The starting design was an 83-residue helical minibinder set against ClpS, the ATP-dependent Clp protease adaptor from Actinophytocola sp. Its second and third helices and the loop between them lay across a mostly helical patch of the target. Every structure and outcome here is a prediction, with no measured affinity behind it.

Target sequence: MNTTWRVVILDDHVNSYAVVVYLLQTLCGMTLEHAVRFANDVHHRGSADVAVFPAQEEAERLVVAFQRRGLHATARRG

Starting binder sequence: MSARERVEKMKEEGIRFFEENYSSLPPEAAKEFKLLLKILLEAGELYIREEEEGLEPIMSEEELKEFGKSVLEWMREIVEKSR

Predicted structure:
Amino acid sequence: MNTTWRVVILDDHVNSYAVVVYLLQTLCGMTLEHAVRFANDVHHRGSADVAVFPAQEEAERLVVAFQRRGLHATARRG
Amino acid sequence: MSARERVEKMKEEGIRFFEENYSSLPPEAAKEFKLLLKILLEAGELYIREEEEGLEPIMSEEELKEFGKSVLEWMREIVEKSR
């Protein structure tokens, strides 16, 4: 069975939309429009998946990158 | 012109453009337009706060300039598409 690892962004109510949008562009390569819609989804839904990786280590590296900038992120199997 | 003055000018441009156009937009475009202004203002205020507090900024001044320009361009596109 192949396992994938999801990186999930969680709404933390501390970081502004501007910070979230900028980090999505620089860390995940999103366009401005995609990043704005994603940030809005996180705000309204509480969380959203930003990326999927075949290896846990890859997902954890991205989680750490977000966490170093103060954004609430986690890696989940699935 | 100082970095602070350049950032304030960017924010003023966004506010002025918003005030000129917001009431003429259909509801869905107006929601997006308002969010974009909020994003622009937040980015500028964050930069100023980081500089005043001596913190390492999330965006350099040049990155903020490019980011703000992109947000303003999208705001202009919303107005143009609504005509």

From the binder's second helix, Leu35, Lys38 and Ile39 gathered around target Tyr17, while Glu42 hydrogen-bonded to the backbone of target Tyr17 and Ala18. Binder Ile58, Met59 and Glu63 met target Tyr22. Along the third helix, Phe67 touched target Val21, and Trp74 covered target Leu32, Glu33 and Val36.

Each step changed the working design, the best so far. Swaps always refer to binder residues.

## Step 1: Positions 35 and 42

With Leu35Phe and Glu42Ser, predicted binding was weaker. In the second helix, phenylalanine kept the leucine's contacts and added target Ala39. The short serine still bonded to the backbone of target Ala18 but no longer reached Ser16 or Tyr17, a plausible source of the loss.

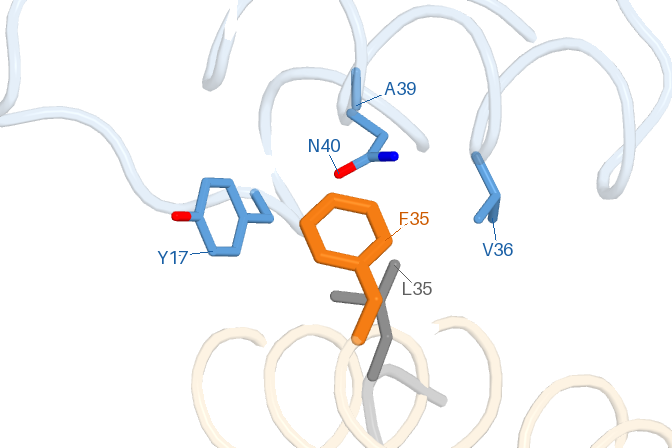
Leu35Phe beside target Tyr17, Val36, Ala39 and Asn40, with the old side chain gray, the new one orange and target residues blue. Each close-up shows one of several predicted models, with close polar atoms joined by dashes; the text counts only contacts that most of the models share.

## Step 2: Positions 32 and 74

Glu32Leu and Trp74Leu raised predicted affinity, and both entered the working design. Binder Glu32, in the second helix, had made no lasting contact, whereas leucine rested against target Glu33 and Val36. Leu74 gave up Val36 but kept target Leu32 and Glu33, and binder Val71 now met target Leu32. Exchanging an acid for a nonpolar group near target Glu33 may have helped, though neither swap was tested alone.

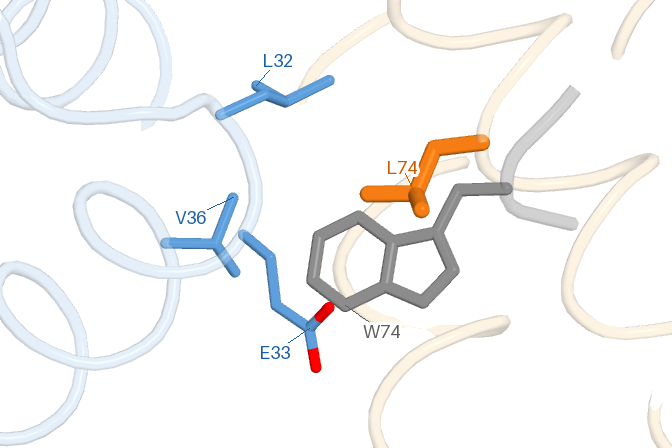
Trp74Leu with target Leu32, Glu33 and Val36.

## Step 3: Positions 32, 42 and 63

The variant carrying Leu32Phe, Glu42Tyr and Glu63Gln was expected to be a much weaker binder. Phe32 added target Arg37, and Gln63 preserved the hydrogen bond to target Tyr22. Tyr42, however, lay against target Asn15 and Ser16 without glutamate's backbone bonds, and binder Lys38 left target Tyr17. Disruption at this end of the helix seemed the likeliest cause.

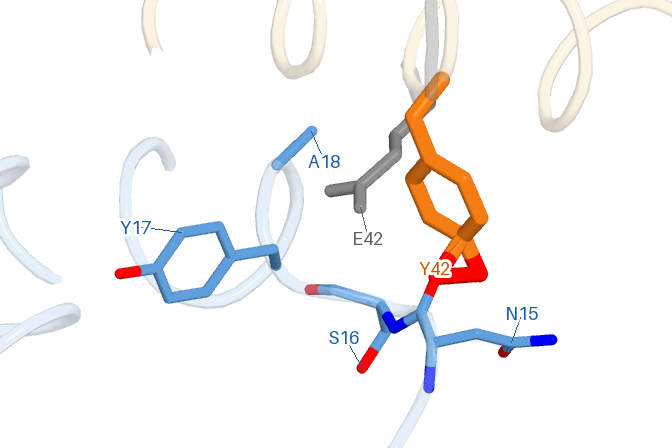
Glu42Tyr with target Asn15, Ser16, Tyr17 and Ala18.

## Step 4: Positions 38 and 74

Predicted affinity fell sharply with Lys38Met and Leu74His. Methionine lay against target Tyr17 as lysine had, while histidine kept target Leu32 and lost Glu33. A polar ring may have suited that leucine poorly, but the missing lysine charge could also have mattered.

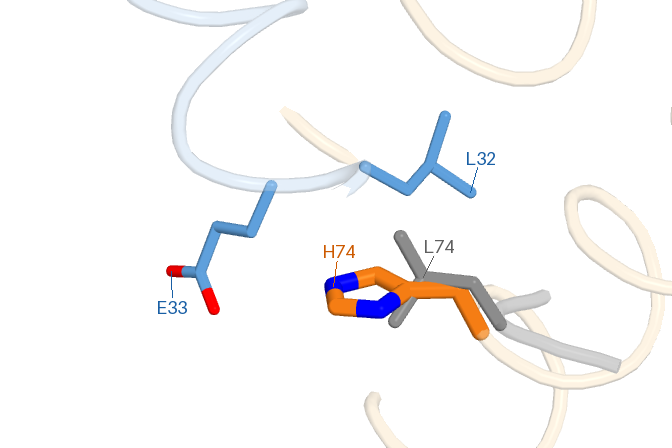
Leu74His with target Leu32 and Glu33.

## Step 5: Positions 67 and 74

Phe67Leu with Leu74Met was predicted to bind far more weakly. Phe67 had rested on target Val21 and Tyr22, whereas leucine only grazed Val21, Gln25 and Leu32. Met74 retained the leucine's partners, although binder Leu32 lost its own. The smaller residue at 67 probably left a gap that the ring had filled.

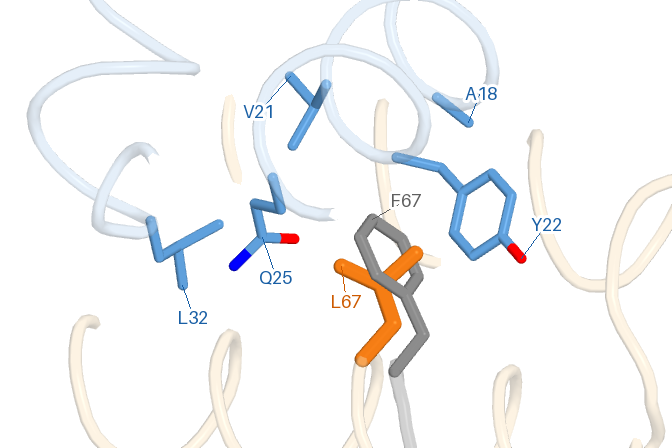
Phe67Leu among target Ala18, Val21, Tyr22, Gln25 and Leu32.

## Step 6: Positions 39 and 59

The predicted effect of Ile39Leu and Met59Leu was negative. In the loop, Leu59 still touched target Tyr22. Leu39 traded target Val36 for Val21, and nearby binder Glu42 lost target Ser16 and its bond to Ala18. Leucine is the same size as isoleucine but branches farther out, which may have shifted how the helix sat.

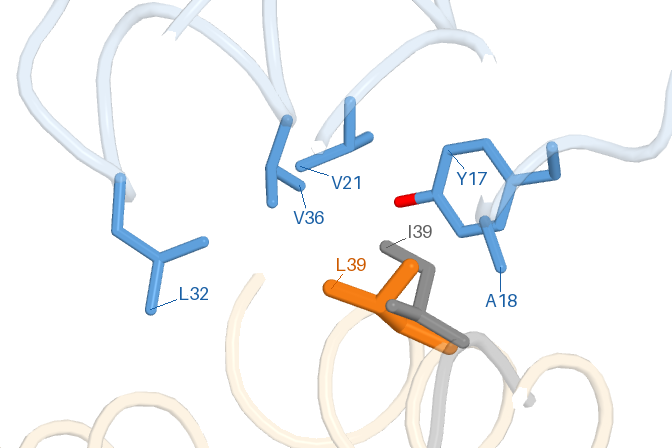
Ile39Leu among target Tyr17, Ala18, Val21, Leu32 and Val36.

## Step 7: Positions 36, 38 and 74

Leu36Ala, Lys38Gln and Leu74Met left predicted binding about the same, and the working design was retained. Alanine gave up only a glancing contact with target Val36, and glutamine kept target Tyr17. Met74 reached target Val36 as binder Leu32 let go of it. Methionine's acceptability here pointed toward Phe67Leu as the main trouble in step 5.

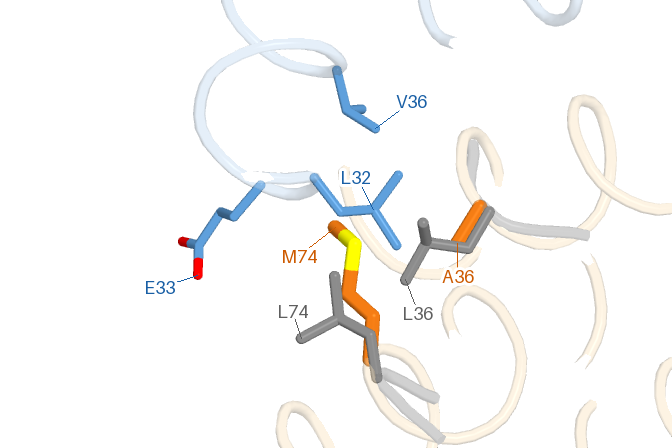
Leu74Met and Leu36Ala with target Leu32, Glu33 and Val36.

## Step 8: Positions 35 and 39

Leu35Tyr paired with Ile39Leu made predicted binding much weaker. Tyrosine held only target Asn40, abandoning Tyr17 and Val36. Leu39 again moved from target Val36 to Val21, with the same losses at binder Glu42. Both swaps thus drew away from Val36, probably loosening the nonpolar middle of the interface.

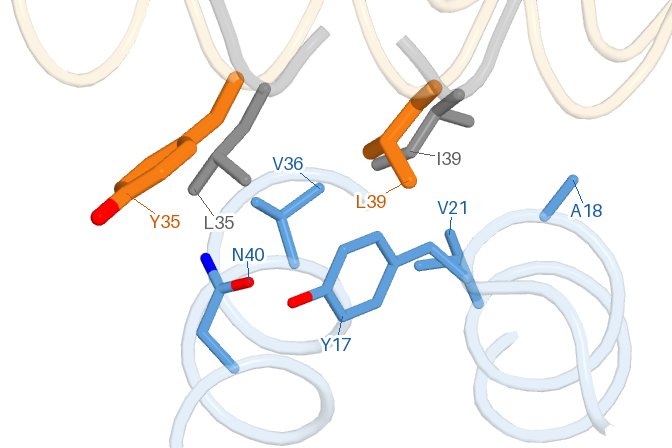
Ile39Leu and Leu35Tyr with target Tyr17, Ala18, Val21, Val36 and Asn40.

## Step 9: Positions 58 and 70

With Ile58Leu and Ser70Gly, the design was predicted to bind more tightly, and both swaps were carried forward. Leu58 kept target Val19 and Tyr22 but lacked the backbone hydrogen bond that Ile58 had been making to target Arg69. In the third helix, glycine merely brushed target Leu32, as serine had. The contacts did not explain the gain.

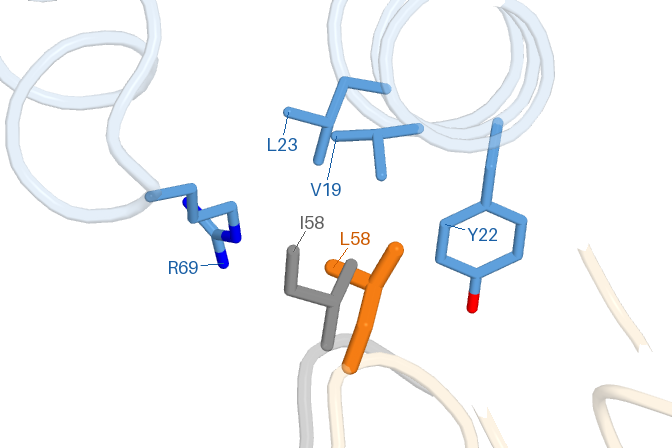
Ile58Leu with target Val19, Tyr22, Leu23 and Arg69.

## Step 10: Positions 42 and 67

Glu42His and Phe67Glu lowered predicted affinity greatly. The variant could not be placed reliably on the target, so its contacts were unknown. It had removed the backbone-bonding glutamate and put a charge where a ring had covered target Val21 and Tyr22; either might have been enough.

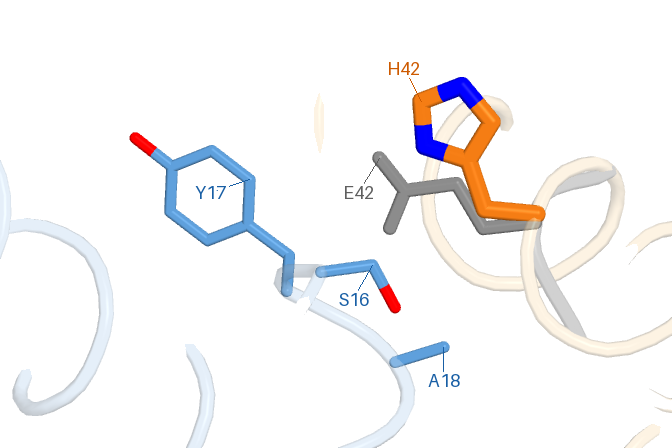
Glu42His, laid onto the earlier design's pose, with target Ser16, Tyr17 and Ala18.

## Step 11: Positions 59 and 71

A weaker binder was expected from Met59Gln and Val71Ile. Gln59 still met target Tyr22, and Ile71 still met target Leu32. However, binder Phe67 slid from Tyr22 toward that leucine, and binder Glu77 approached target Glu33. Repulsion between the acids and the lost ring contact may each have contributed.

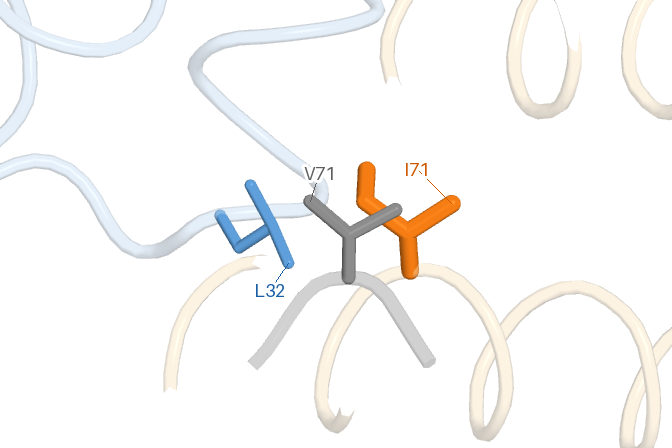
Val71Ile against target Leu32.

## Step 12: Positions 42 and 71

Predicted binding was far weaker after Glu42Asn and Val71Met, and no dependable arrangement of the complex emerged. Asparagine, shorter and uncharged, may have failed to replace glutamate at the target backbone, while methionine may have crowded target Leu32.

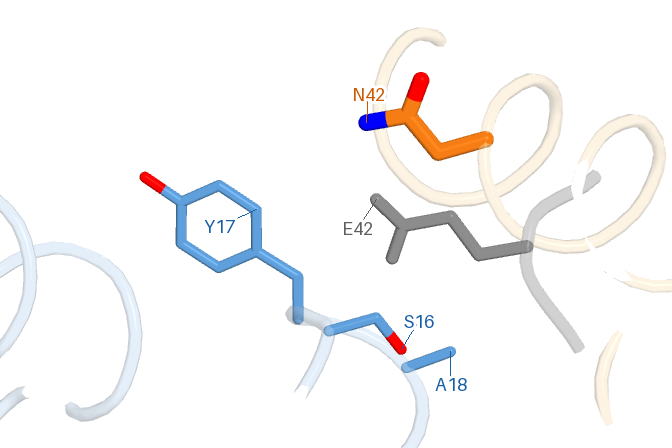
Glu42Asn with target Ser16, Tyr17 and Ala18.

## Step 13: Positions 32 and 39

Leu32Pro and Ile39Leu had a strongly negative predicted effect. Binder Leu32 had by then only skimmed the target, and proline made no stable contact. Leu39 once more exchanged target Val36 for Val21, while binder Leu35 lost Val36 and Lys38 lost target Tyr17. Proline lacks a backbone NH and may have distorted the second helix.

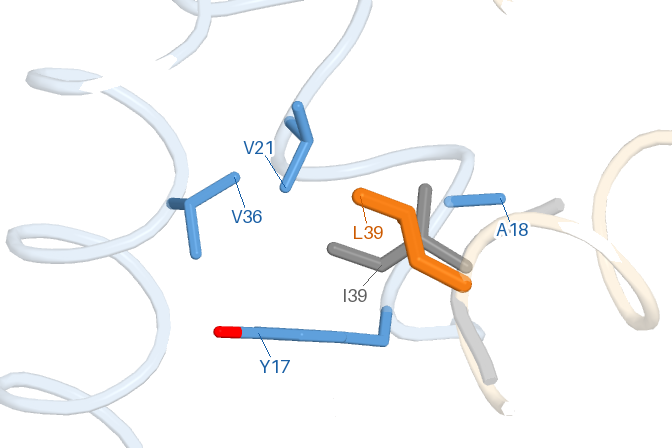
Ile39Leu with target Tyr17, Ala18, Val21 and Val36.

## Step 14: Positions 55, 58 and 60

Predicted affinity rose with Leu55Glu, Leu58Tyr and Ser60Pro, and these loop swaps joined the working design. Tyr58 kept target Val19 and Tyr22 and extended to Leu23 and Arg69. Its backbone hydrogen-bonded to that arginine, and its side chain to the arginine's backbone. Position 55 stayed clear of the target, Pro60 brushed Tyr22, and binder Met59 gained target Ala18. Tyrosine's broad ring and hydroxyl offered the readiest explanation, though proline may also have stiffened the loop.

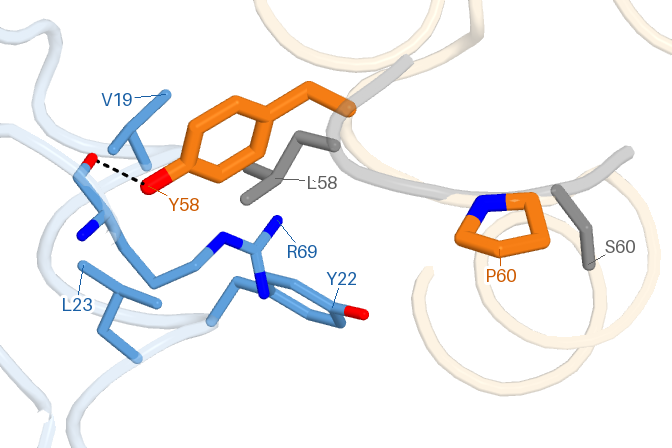
Leu58Tyr and Ser60Pro with target Val19, Tyr22, Leu23 and Arg69.

## Step 15: Positions 42 and 58

Glu42Ser with Tyr58Asn was predicted to bind much more weakly. Serine made no backbone bonds and only just reached target Ser16 and Ala18. Asparagine retained target Val19 alone, losing Tyr22, Leu23 and Arg69. Both side chains were apparently too short for their sites.

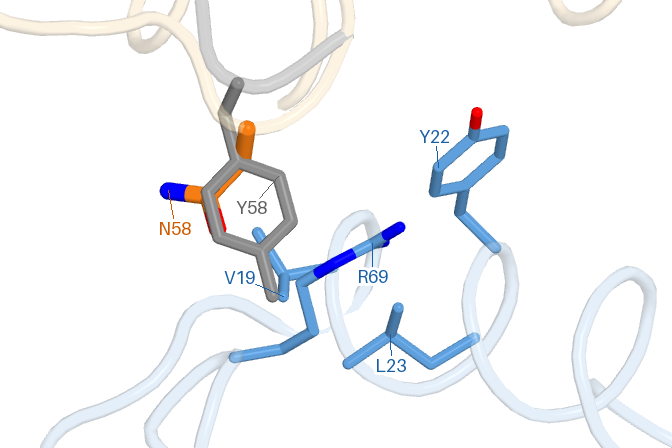
Tyr58Asn with target Val19, Tyr22, Leu23 and Arg69.

## Step 16: Positions 39, 42 and 58

Ile39Met, Glu42Met and Tyr58Asp brought a steep fall in predicted affinity, leaving the binder's placement uncertain. Methionine offered neither isoleucine's branched shape nor glutamate's oxygens, and aspartate brought charge toward target Val19 and Leu23. Their separate effects could not be told apart.

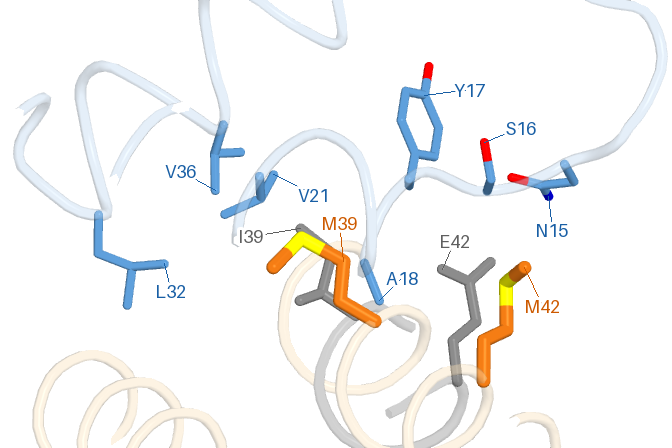
Ile39Met and Glu42Met among target Asn15, Ser16, Tyr17, Ala18, Val21, Leu32 and Val36.

## Step 17: Positions 35, 43 and 60

With Leu35Asn, Ala43Ser and Pro60Phe, the design was expected to be a far weaker binder. Asn35 gained a hydrogen bond to target Asn40 but lost Val36. Ser43 grazed target Ala18 as alanine had. Phe60 found no partner, and the loop lost Tyr58's backbone bond to target Arg69 and Met59's contact with Ala18. The new polar bond seemingly could not offset these losses.

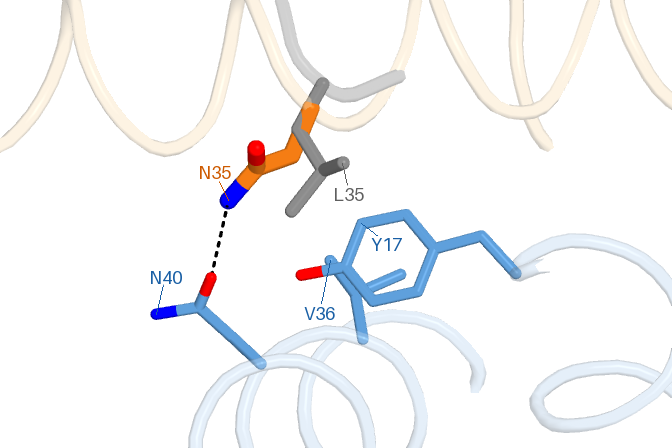
Leu35Asn with target Tyr17, Val36 and Asn40.

## Step 18: Positions 39, 42 and 74

Ile39Pro, Glu42Gln and Leu74Phe weakened predicted binding greatly. Gln42 preserved the bonds to the target backbone, and Phe74 kept the leucine's partners. Pro39 lost target Val36, as did binder Leu32, while binder Leu35 left target Tyr17. A proline within the helix was the leading suspect, though the missing charge at 42 could also have counted.

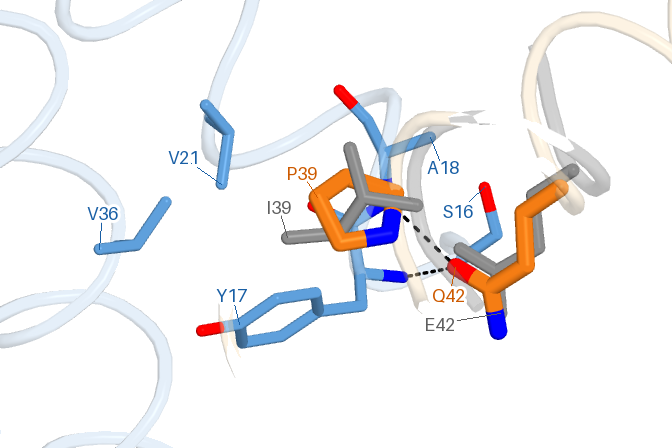
Glu42Gln and Ile39Pro with target Ser16, Tyr17, Ala18, Val21 and Val36.

## The resulting design

The best design came from step 14. It differed from the start by Glu32Leu, Leu55Glu, Ile58Tyr, Ser60Pro, Ser70Gly and Trp74Leu, and was predicted to bind far more tightly, with a confidently modelled interface.

Final binder sequence: MSARERVEKMKEEGIRFFEENYSSLPPEAAKLFKLLLKILLEAGELYIREEEEGEEPYMPEEELKEFGKGVLELMREIVEKSR

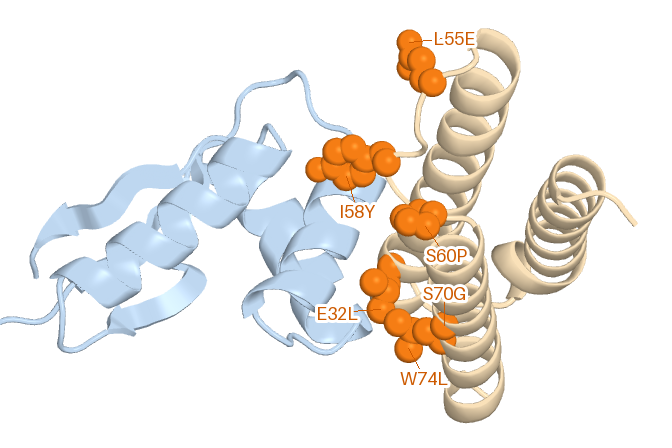
The final complex, with the target pale blue, the binder pale orange and side chains that differ from the start as orange spheres.

Because swaps always came in groups, preferences at single positions remained inferences. In the binder's second helix, the predictions favored Leu35 and Ile39 spanning target Tyr17 and Val36, with Leu32 alongside. They also favored Glu42, whose carboxylate suited the backbone NH groups at the start of a target helix; every variant replacing it had weaker predicted binding. Position 38 accepted glutamine as well as lysine.

Around target Tyr22, the favored arrangement was Tyr58 reaching Arg69, supported by Met59, Pro60, a hydrogen-bonding side chain at 63 and the ring of Phe67. Against target Leu32, moderate nonpolar residues served best: valine at binder position 71 and leucine, or perhaps methionine, at 74. The predictions argued against proline in the second helix, leucine at 39, short polar residues at 35 or 58, and a smaller or charged residue at 67.